Q: What chemical problem does this site on the bacterial ribonuclease VapC pose?

A: A binder must suit a largely helical surface where hydrophobic tryptophan, valine and leucine lie among glutamines and charges of both signs. All structures and binding outcomes here are computed, not measured.

Q: The target sequence is: MGSLTLPAGGLVYLDANGLIYSVERVEPYRTLLEPMWQAAQDSDITLVSSPILIIEALVKPLRDGNAEIEMQYRELFRANAIRLLEASYPIFEDAARLRAEARLTTPDAIHAATALQVGCALFITNDTDFRRVEGLPIAILDDLADDGQF

The starting nanobody, numbered sequentially like the target, is: QVQLQESGGGLVQAGDSLRLSCAASGRTSSIFVMGWFRQAPGKEREFVAGIKLKDGSTHYADFVKGRFTISRDNVKNTVYLQMNSLKPEDTAVYYCAAERFPLISTSPGLYDYWGQGTQVTVSS

Modelled complex:
């Protein structure tokens, strides 16, 4: 199993899968992501995402009636442990272009547009569709889990 | 992996103070948060207090009402629970717990490591 290589500083974008794996204790991704959480706690990096993350994270615990996990997500957002960047008109316009050109789903296009607009140093995901986005500095968690190295 | 050992429990009278200690050993570099839970007979385990090891920030259950204080000694890998103004309803087994996530969880199911517990009994 490889390890996640983090930038020396700046913004690290995390999509819904990475957050869900951490909060819901999904291995091996939870362990792969521990250095990211350590670096954020140490203020070496800033974790960012889109507000659409709220929808993606909360659907399952709400559907399942899992108040314990729901409360964990809400506390993460309230504590600003991951900063949710403003959803703006230009981001949605860029998302439409990415959806048209890279054949992304709407949530994925919003994530990619948000990350590109703020110029993140790393984009952590488990969705290989993001490879179709030019200029996005991607780390795919499954590549690390399969003993692949960057 | 990580072992947690509580100490400092005992029998006291209402109004007394007691200090619990929890020493962590093993692979302690992976621990972000330590905390205390308690379990009275016939009740579920409930959150008492938690502390982030890096910056010392704390969170307390509402029933604490300023009576208990959690603190840490990172050189000894130990956390403490100072319990003042003890009441008979504080009678419980007190458990130390540790978490591999940098947010103080109040849900016992989200803690990765647990001690064996130490009995606190408060007589009227």
């Amino acid at each position: 199993m490889g390890s996640l290589t983090l930038p020396a500083g700046g913004l690290v974008y995390l999509d819904a899968n990475g957050l869900i794996y951490s909060v819901e204790r999904v291995e091996p991704y939870r362990t792969l992501l521990e250095p990211m959480w350590q670096a954020a706690q140490d203020s070496d990096i800033t974790l960012v995402s889109s507000p659409i993350l709220i929808i993606e994270a909360l659907v399952k615990p709400l559907r399942d009636g899992n108040a314990e996990i729901e409360m964990q997500y809400r506390e993460l957002f309230r504590a600003n442990a991951i900063r949710l960047l403003e959803a703006s008109y230009p981001i949605f316009e860029d998302a439409a272009r990415l959806r048209a050109e890279a054949r992304l789903t709407t949530p994925d296009a919003i994530h990619a547009a948000t990350a590109l607009q703020v110029g993140c140093a790393l984009f952590i995901t488990n969705d290989t569709d993001f490879r179709r986005v030019e200029g996005l500095p991607i780390a795919i968690l499954d590549d690390l889990a399969d003993d692949g190295q960057f | 992996q990580v072992q947690l050992q509580e100490s400092g429990g005992g029998l006291v009278q209402a109004g007394d103070s007691l200090r619990l200690s929890c020493a962590a050993s093993g692979r302690t570099s992976s621990i972000f948060v330590m905390g205390w839970f308690r379990q009275a007979p016939g009740k579920e385990r409930e959150f008492v207090a938690g502390i982030k090891l890096k910056d010392g920030s704390t969170h307390y259950a509402d029933f604490v009402k300023g009576r208990f204080t959690i603190s840490r000694d990172n050189v000894k890998n130990t956390v403490y629970l100072q319990m003042n103004s003890l009441k008979p309803e504080d009678t419980a087994v007190y458990y130390c717990a540790a978490e591999r996530f940098p947010l103080i969880s109040t849900s016992p199911g989200l803690y990765d490591y647990w001690g064996q517990g130490t009995q606190v009994t408060v007589s009227s």

What happens with leucine in place of the binder's Phe32?

A: This CDR1 ring rests against target Trp37, Gln38 and Gln41. Predicted binding is reduced, and the starting design remains the baseline. The candidate has no reliable pose; leucine probably cannot replace the ring's broad, flat surface.

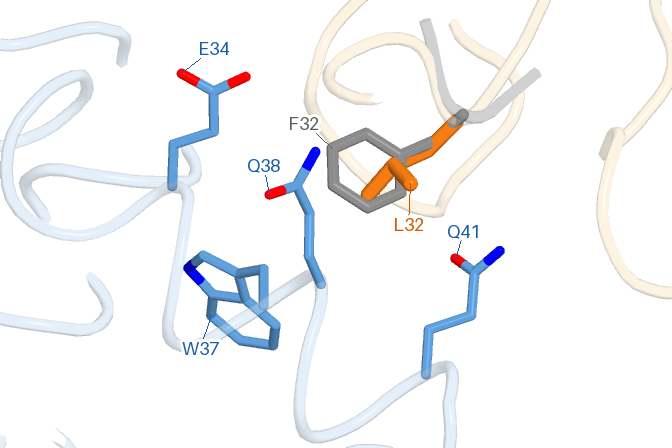
Leucine (orange) in place of Phe32 (gray), with target Glu34, Trp37, Gln38 and Gln41 in blue. Here and below, any dashes link polar atoms that lie close in one sampled model; the text follows the consensus of the predictions, so the two can differ.

Q: What about phenylalanine in place of Ser29, with histidine in place of Lys54?

A: Ser29, in CDR1, has no stable partner, while Lys54, in CDR2, lies against target Gln41 and forms a salt bridge with Asp42. Computed binding goes up, and both edits enter the baseline. Phe29 only grazes target Gln38, His54 keeps Gln41 without the bridge, and binder Pro102 loosens from Trp37. These contacts don't explain the gain.

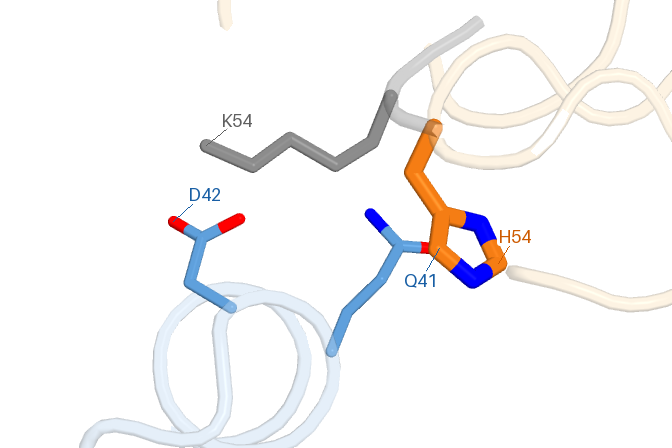
Histidine in place of Lys54, near target Gln41 and Asp42.

Q: And lysine in place of His54, with phenylalanine in place of Leu110?

A: His54 touches target Gln41; Leu110, in CDR3, lies against target Arg25 and Glu68. This candidate ranks worse. Lysine restores the Asp42 bridge and phenylalanine adds target Ile69 and Gln72, so extra contacts need not help. Either edit could be responsible.

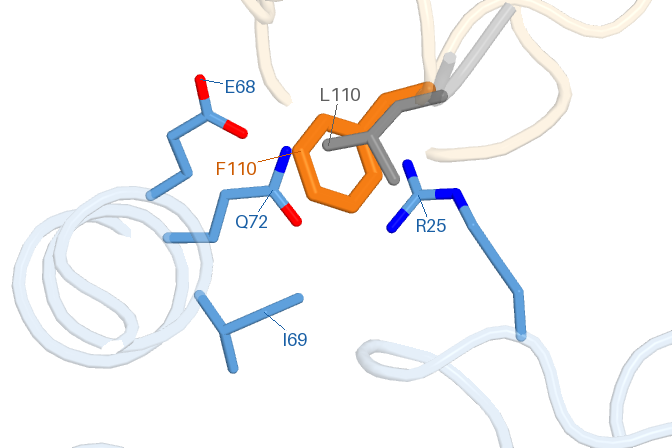
Phenylalanine in place of Leu110, near target Arg25, Glu68, Ile69 and Gln72.

Q: How does valine in place of Glu99 fare alongside methionine in place of Leu110?

A: Glu99, in CDR3, pairs its charge with target Arg25, which Leu110 also touches, along with Glu68. Computed binding goes down sharply, with no trustworthy pose. Changing two neighbors of Arg25 together may unsettle the loop.

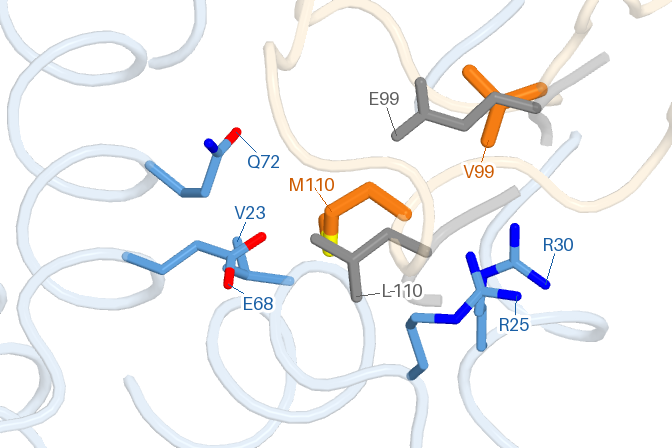
Methionine in place of Leu110 and valine in place of Glu99, near target Arg25, Arg30, Glu68 and Gln72.

Q: Suppose there is threonine in place of Ser105 and glutamate in place of Ser107?

A: Both serines are in CDR3: Ser105 hydrogen-bonds to target Gln72, and Ser107 sits against Glu68. The pair is expected to reduce affinity greatly, and the pose is uncertain. The new glutamate may repel Glu68, or threonine's extra methyl may crowd the loop.

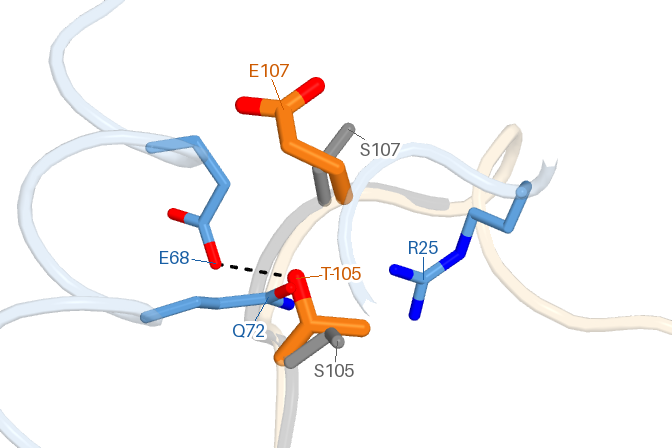
Threonine in place of Ser105 and glutamate in place of Ser107, near target Arg25, Glu68 and Gln72.

Q: What does isoleucine in place of Glu99 do alone?

A: It removes the salt bridge to target Arg25. The candidate ranks worse than the baseline. Ile99 just brushes target Arg30, binder Leu110 gains contact with Gln72, and binder Thr106 loses a backbone hydrogen bond to Glu68. In this setting, the new contacts apparently fail to repay the lost polar ones.

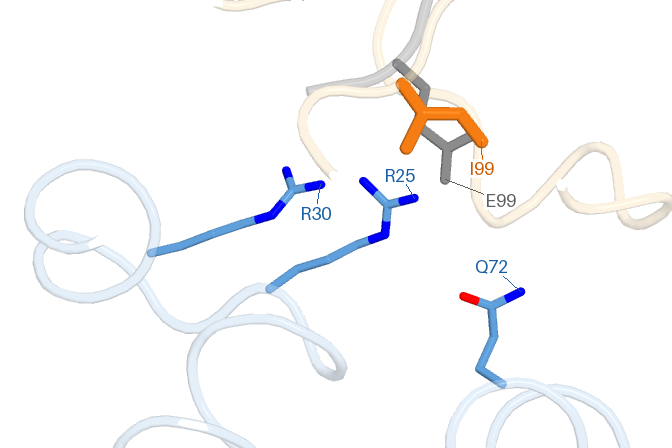
Isoleucine in place of Glu99, near target Arg25, Arg30 and Gln72.

Q: And lysine in place of Arg100?

A: This CDR3 arginine forms salt bridges with target Glu27 and Glu34 and hydrogen-bonds to Thr31, despite the like charge of Arg30 nearby. Predicted binding is greatly reduced, and no dependable pose emerges. Lysine keeps the charge, so what matters is probably arginine's flat guanidinium group, which can donate hydrogen bonds in several directions.

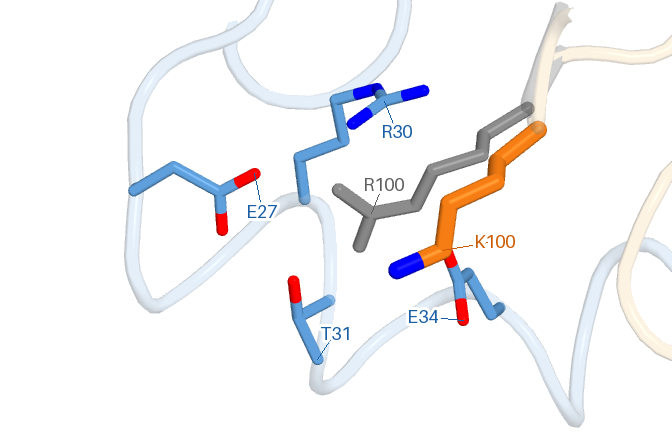
Lysine in place of Arg100, near target Glu27, Arg30, Thr31 and Glu34.

Q: What comes of leucine in place of Phe101, with tyrosine in place of Leu110?

A: Phe101, in CDR3, nestles against target Ser22, Val23, Trp37 and Leu76; Leu110 meets Arg25 and Glu68. This candidate ranks far worse and lacks a convincing pose. Leucine may underfill that mostly hydrophobic patch, though tyrosine's bulk could also contribute.

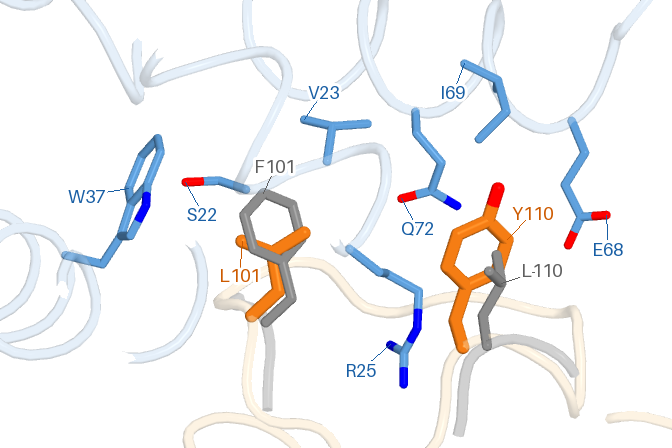
Tyrosine in place of Leu110 and leucine in place of Phe101, near target Val23, Arg25, Trp37 and Glu68.

Q: How about tyrosine in place of Phe29 and tyrosine in place of Leu103?

A: Phe29 skims target Gln38, while Leu103, in CDR3, lies along Gln72, Glu75 and Leu76. Computed binding goes down steeply, leaving the pose unresolved. Leu103 is the more engaged residue, so a poor fit for a long, rigid ring there is the likelier cause.

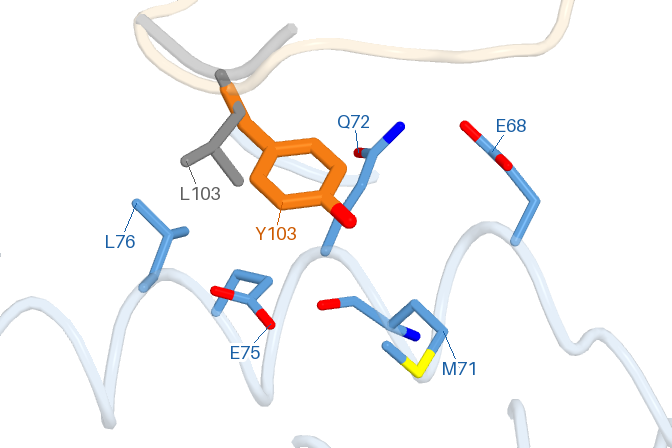
Tyrosine in place of Leu103, near target Gln72, Glu75 and Leu76.

Q: And leucine in place of Phe29, with phenylalanine in place of Ser105?

A: Phe29 has only its light touch on target Gln38, and Ser105 its hydrogen bond to Gln72. A large reduction in affinity is expected, with no secure pose. A bulky ring may not fit where serine sits, although the edits cannot be separated.

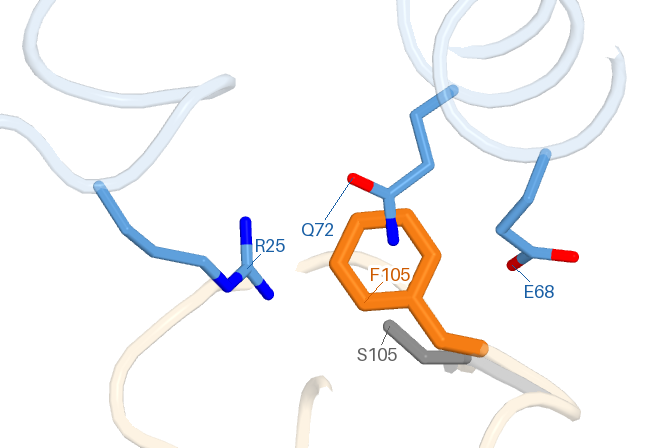
Phenylalanine in place of Ser105, laid onto the earlier design's pose near target Arg25, Glu68 and Gln72.

Q: What about isoleucine in place of Pro102?

A: This CDR3 proline scarcely reaches target Trp37 and Gln41. The edit is expected to enhance affinity, and it joins the baseline. Ile102 settles against both residues and also Leu76. Its branched hydrocarbon side chain probably covers hydrophobic surface that proline's compact ring leaves open.

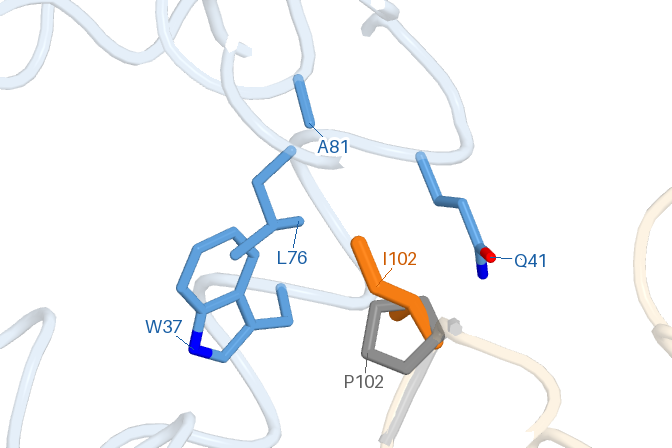
Isoleucine in place of Pro102, near target Trp37, Gln41, Leu76 and Ala81.

Q: How does asparagine in place of Ile102 fare with tyrosine in place of Leu103?

A: Ile102 covers target Trp37, Gln41 and Leu76, and Leu103 covers Gln72, Glu75 and Leu76. Predicted binding is much reduced, and the pose is unreliable. A polar amide plausibly suits this oily patch poorly, but Tyr103, present in an earlier steep loss too, might suffice.

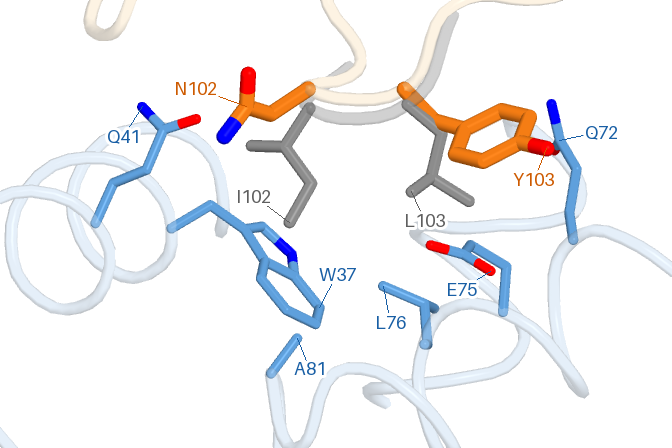
Tyrosine in place of Leu103 and asparagine in place of Ile102, laid onto the earlier design's pose near target Trp37, Gln41, Glu75 and Leu76.

Q: What follows from methionine in place of Phe32 and leucine in place of Phe101?

A: Both rings touch target Trp37; Phe32 also meets Gln38 and Gln41, and Phe101 meets Ser22, Val23 and Leu76. The candidate ranks far worse, without a credible pose. Both replacements are hydrophobic, which suggests that aromatic shape or size matters at one or both positions.

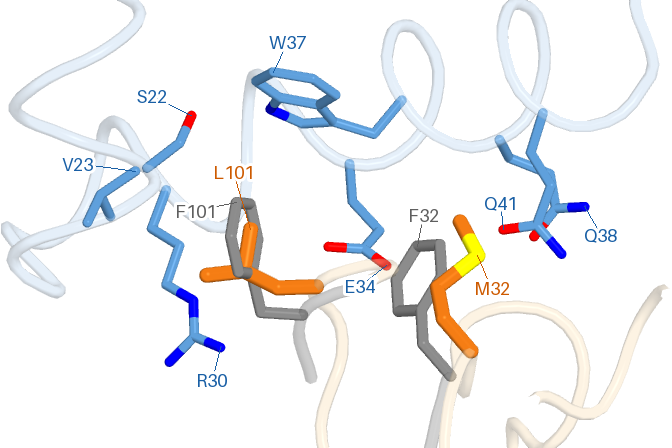
Leucine in place of Phe101 and methionine in place of Phe32, near target Val23, Trp37, Gln38 and Gln41.

Q: And serine in place of Phe29, with isoleucine in place of Glu99?

A: Phe29 grazes target Gln38, and Glu99 forms its salt bridge with Arg25. Predicted binding is improved, and both edits enter the baseline. Ser29 and Ile99 only brush those same partners, and binder Ser105 loses its hydrogen bond to Gln72, so the contacts offer no explanation. Ile99 alone ranked worse earlier; its effect may depend on having Ser29 or Ile102, or the gain may come from serine.

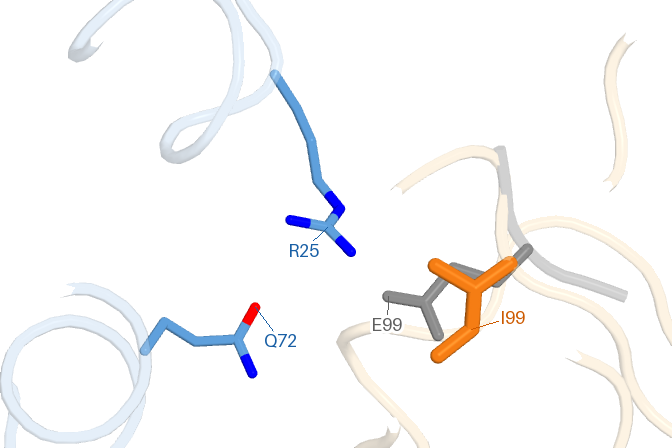
Isoleucine in place of Glu99, near target Arg25 and Gln72.

Q: What of histidine in place of Phe32 and glycine in place of Phe101?

A: These rings still flank target Trp37, with Phe32 toward Gln38 and Gln41 and Phe101 toward Ser22, Val23 and Leu76. Computed binding goes down heavily, and no firm pose is found. Glycine presumably leaves a cavity and loosens the loop, while histidine offers a smaller, more polar ring.

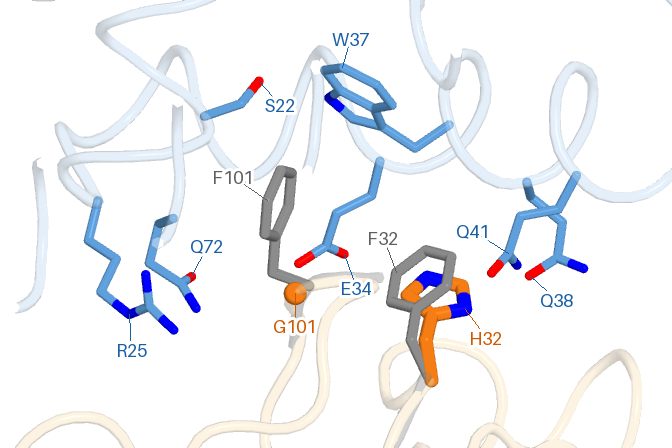
Glycine in place of Phe101 and histidine in place of Phe32, laid onto the earlier design's pose near target Ser22, Trp37, Gln38 and Gln41.

Q: And glutamine in place of Ser105, with methionine in place of Thr106?

A: Ser105 now has only slight contact with target Gln72, and its CDR3 neighbor Thr106 has no lasting partner. This candidate ranks far worse, with its pose in doubt. The contacts say little about why; longer side chains may disturb the loop's shape.

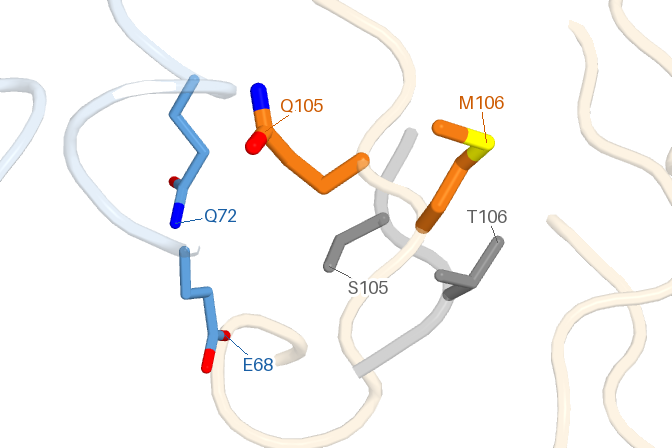
Glutamine in place of Ser105 and methionine in place of Thr106, near target Glu68 and Gln72.

Q: Which design is best overall?

A: The one that differs from the start by His54, Ile99 and Ile102. It ranks far better than the start, and its interface is predicted with confidence.

Its sequence is: QVQLQESGGGLVQAGDSLRLSCAASGRTSSIFVMGWFRQAPGKEREFVAGIKLHDGSTHYADFVKGRFTISRDNVKNTVYLQMNSLKPEDTAVYYCAAIRFILISTSPGLYDYWGQGTQVTVSS

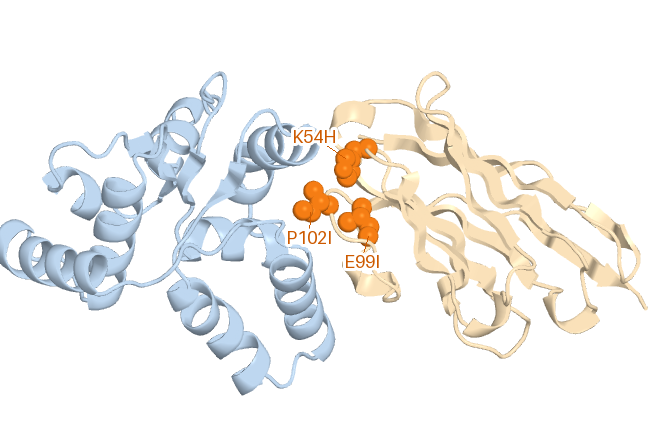
The final complex, with the target pale blue, the binder pale orange and side chains that differ from the start as orange spheres.

Q: What does this target want from a binder?

A: The predictions favor hydrophobic cover around target Trp37 and Leu76, supplied by the binder's aromatic Phe32 and Phe101 and aliphatic Ile102 and Leu103. They also favor arginine at binder position 100, reaching target Glu27, Thr31 and Glu34. Single edits support Phe32, Arg100 and Ile102; the evidence for Phe101 and Leu103 comes from paired edits.

Around this core, binder His54 hydrogen-bonds to target Gln41, Leu110 packs against Arg25 and forms a backbone hydrogen bond with it, and Asp112 pairs with Arg30. The best design does without the original salt bridges from binder positions 54 and 99.

The predictions argue against losing either phenylalanine or exchanging Arg100 for lysine. More tentatively, they disfavor a polar residue at binder position 102, rings at 103 or 110, and larger side chains at 105 to 107.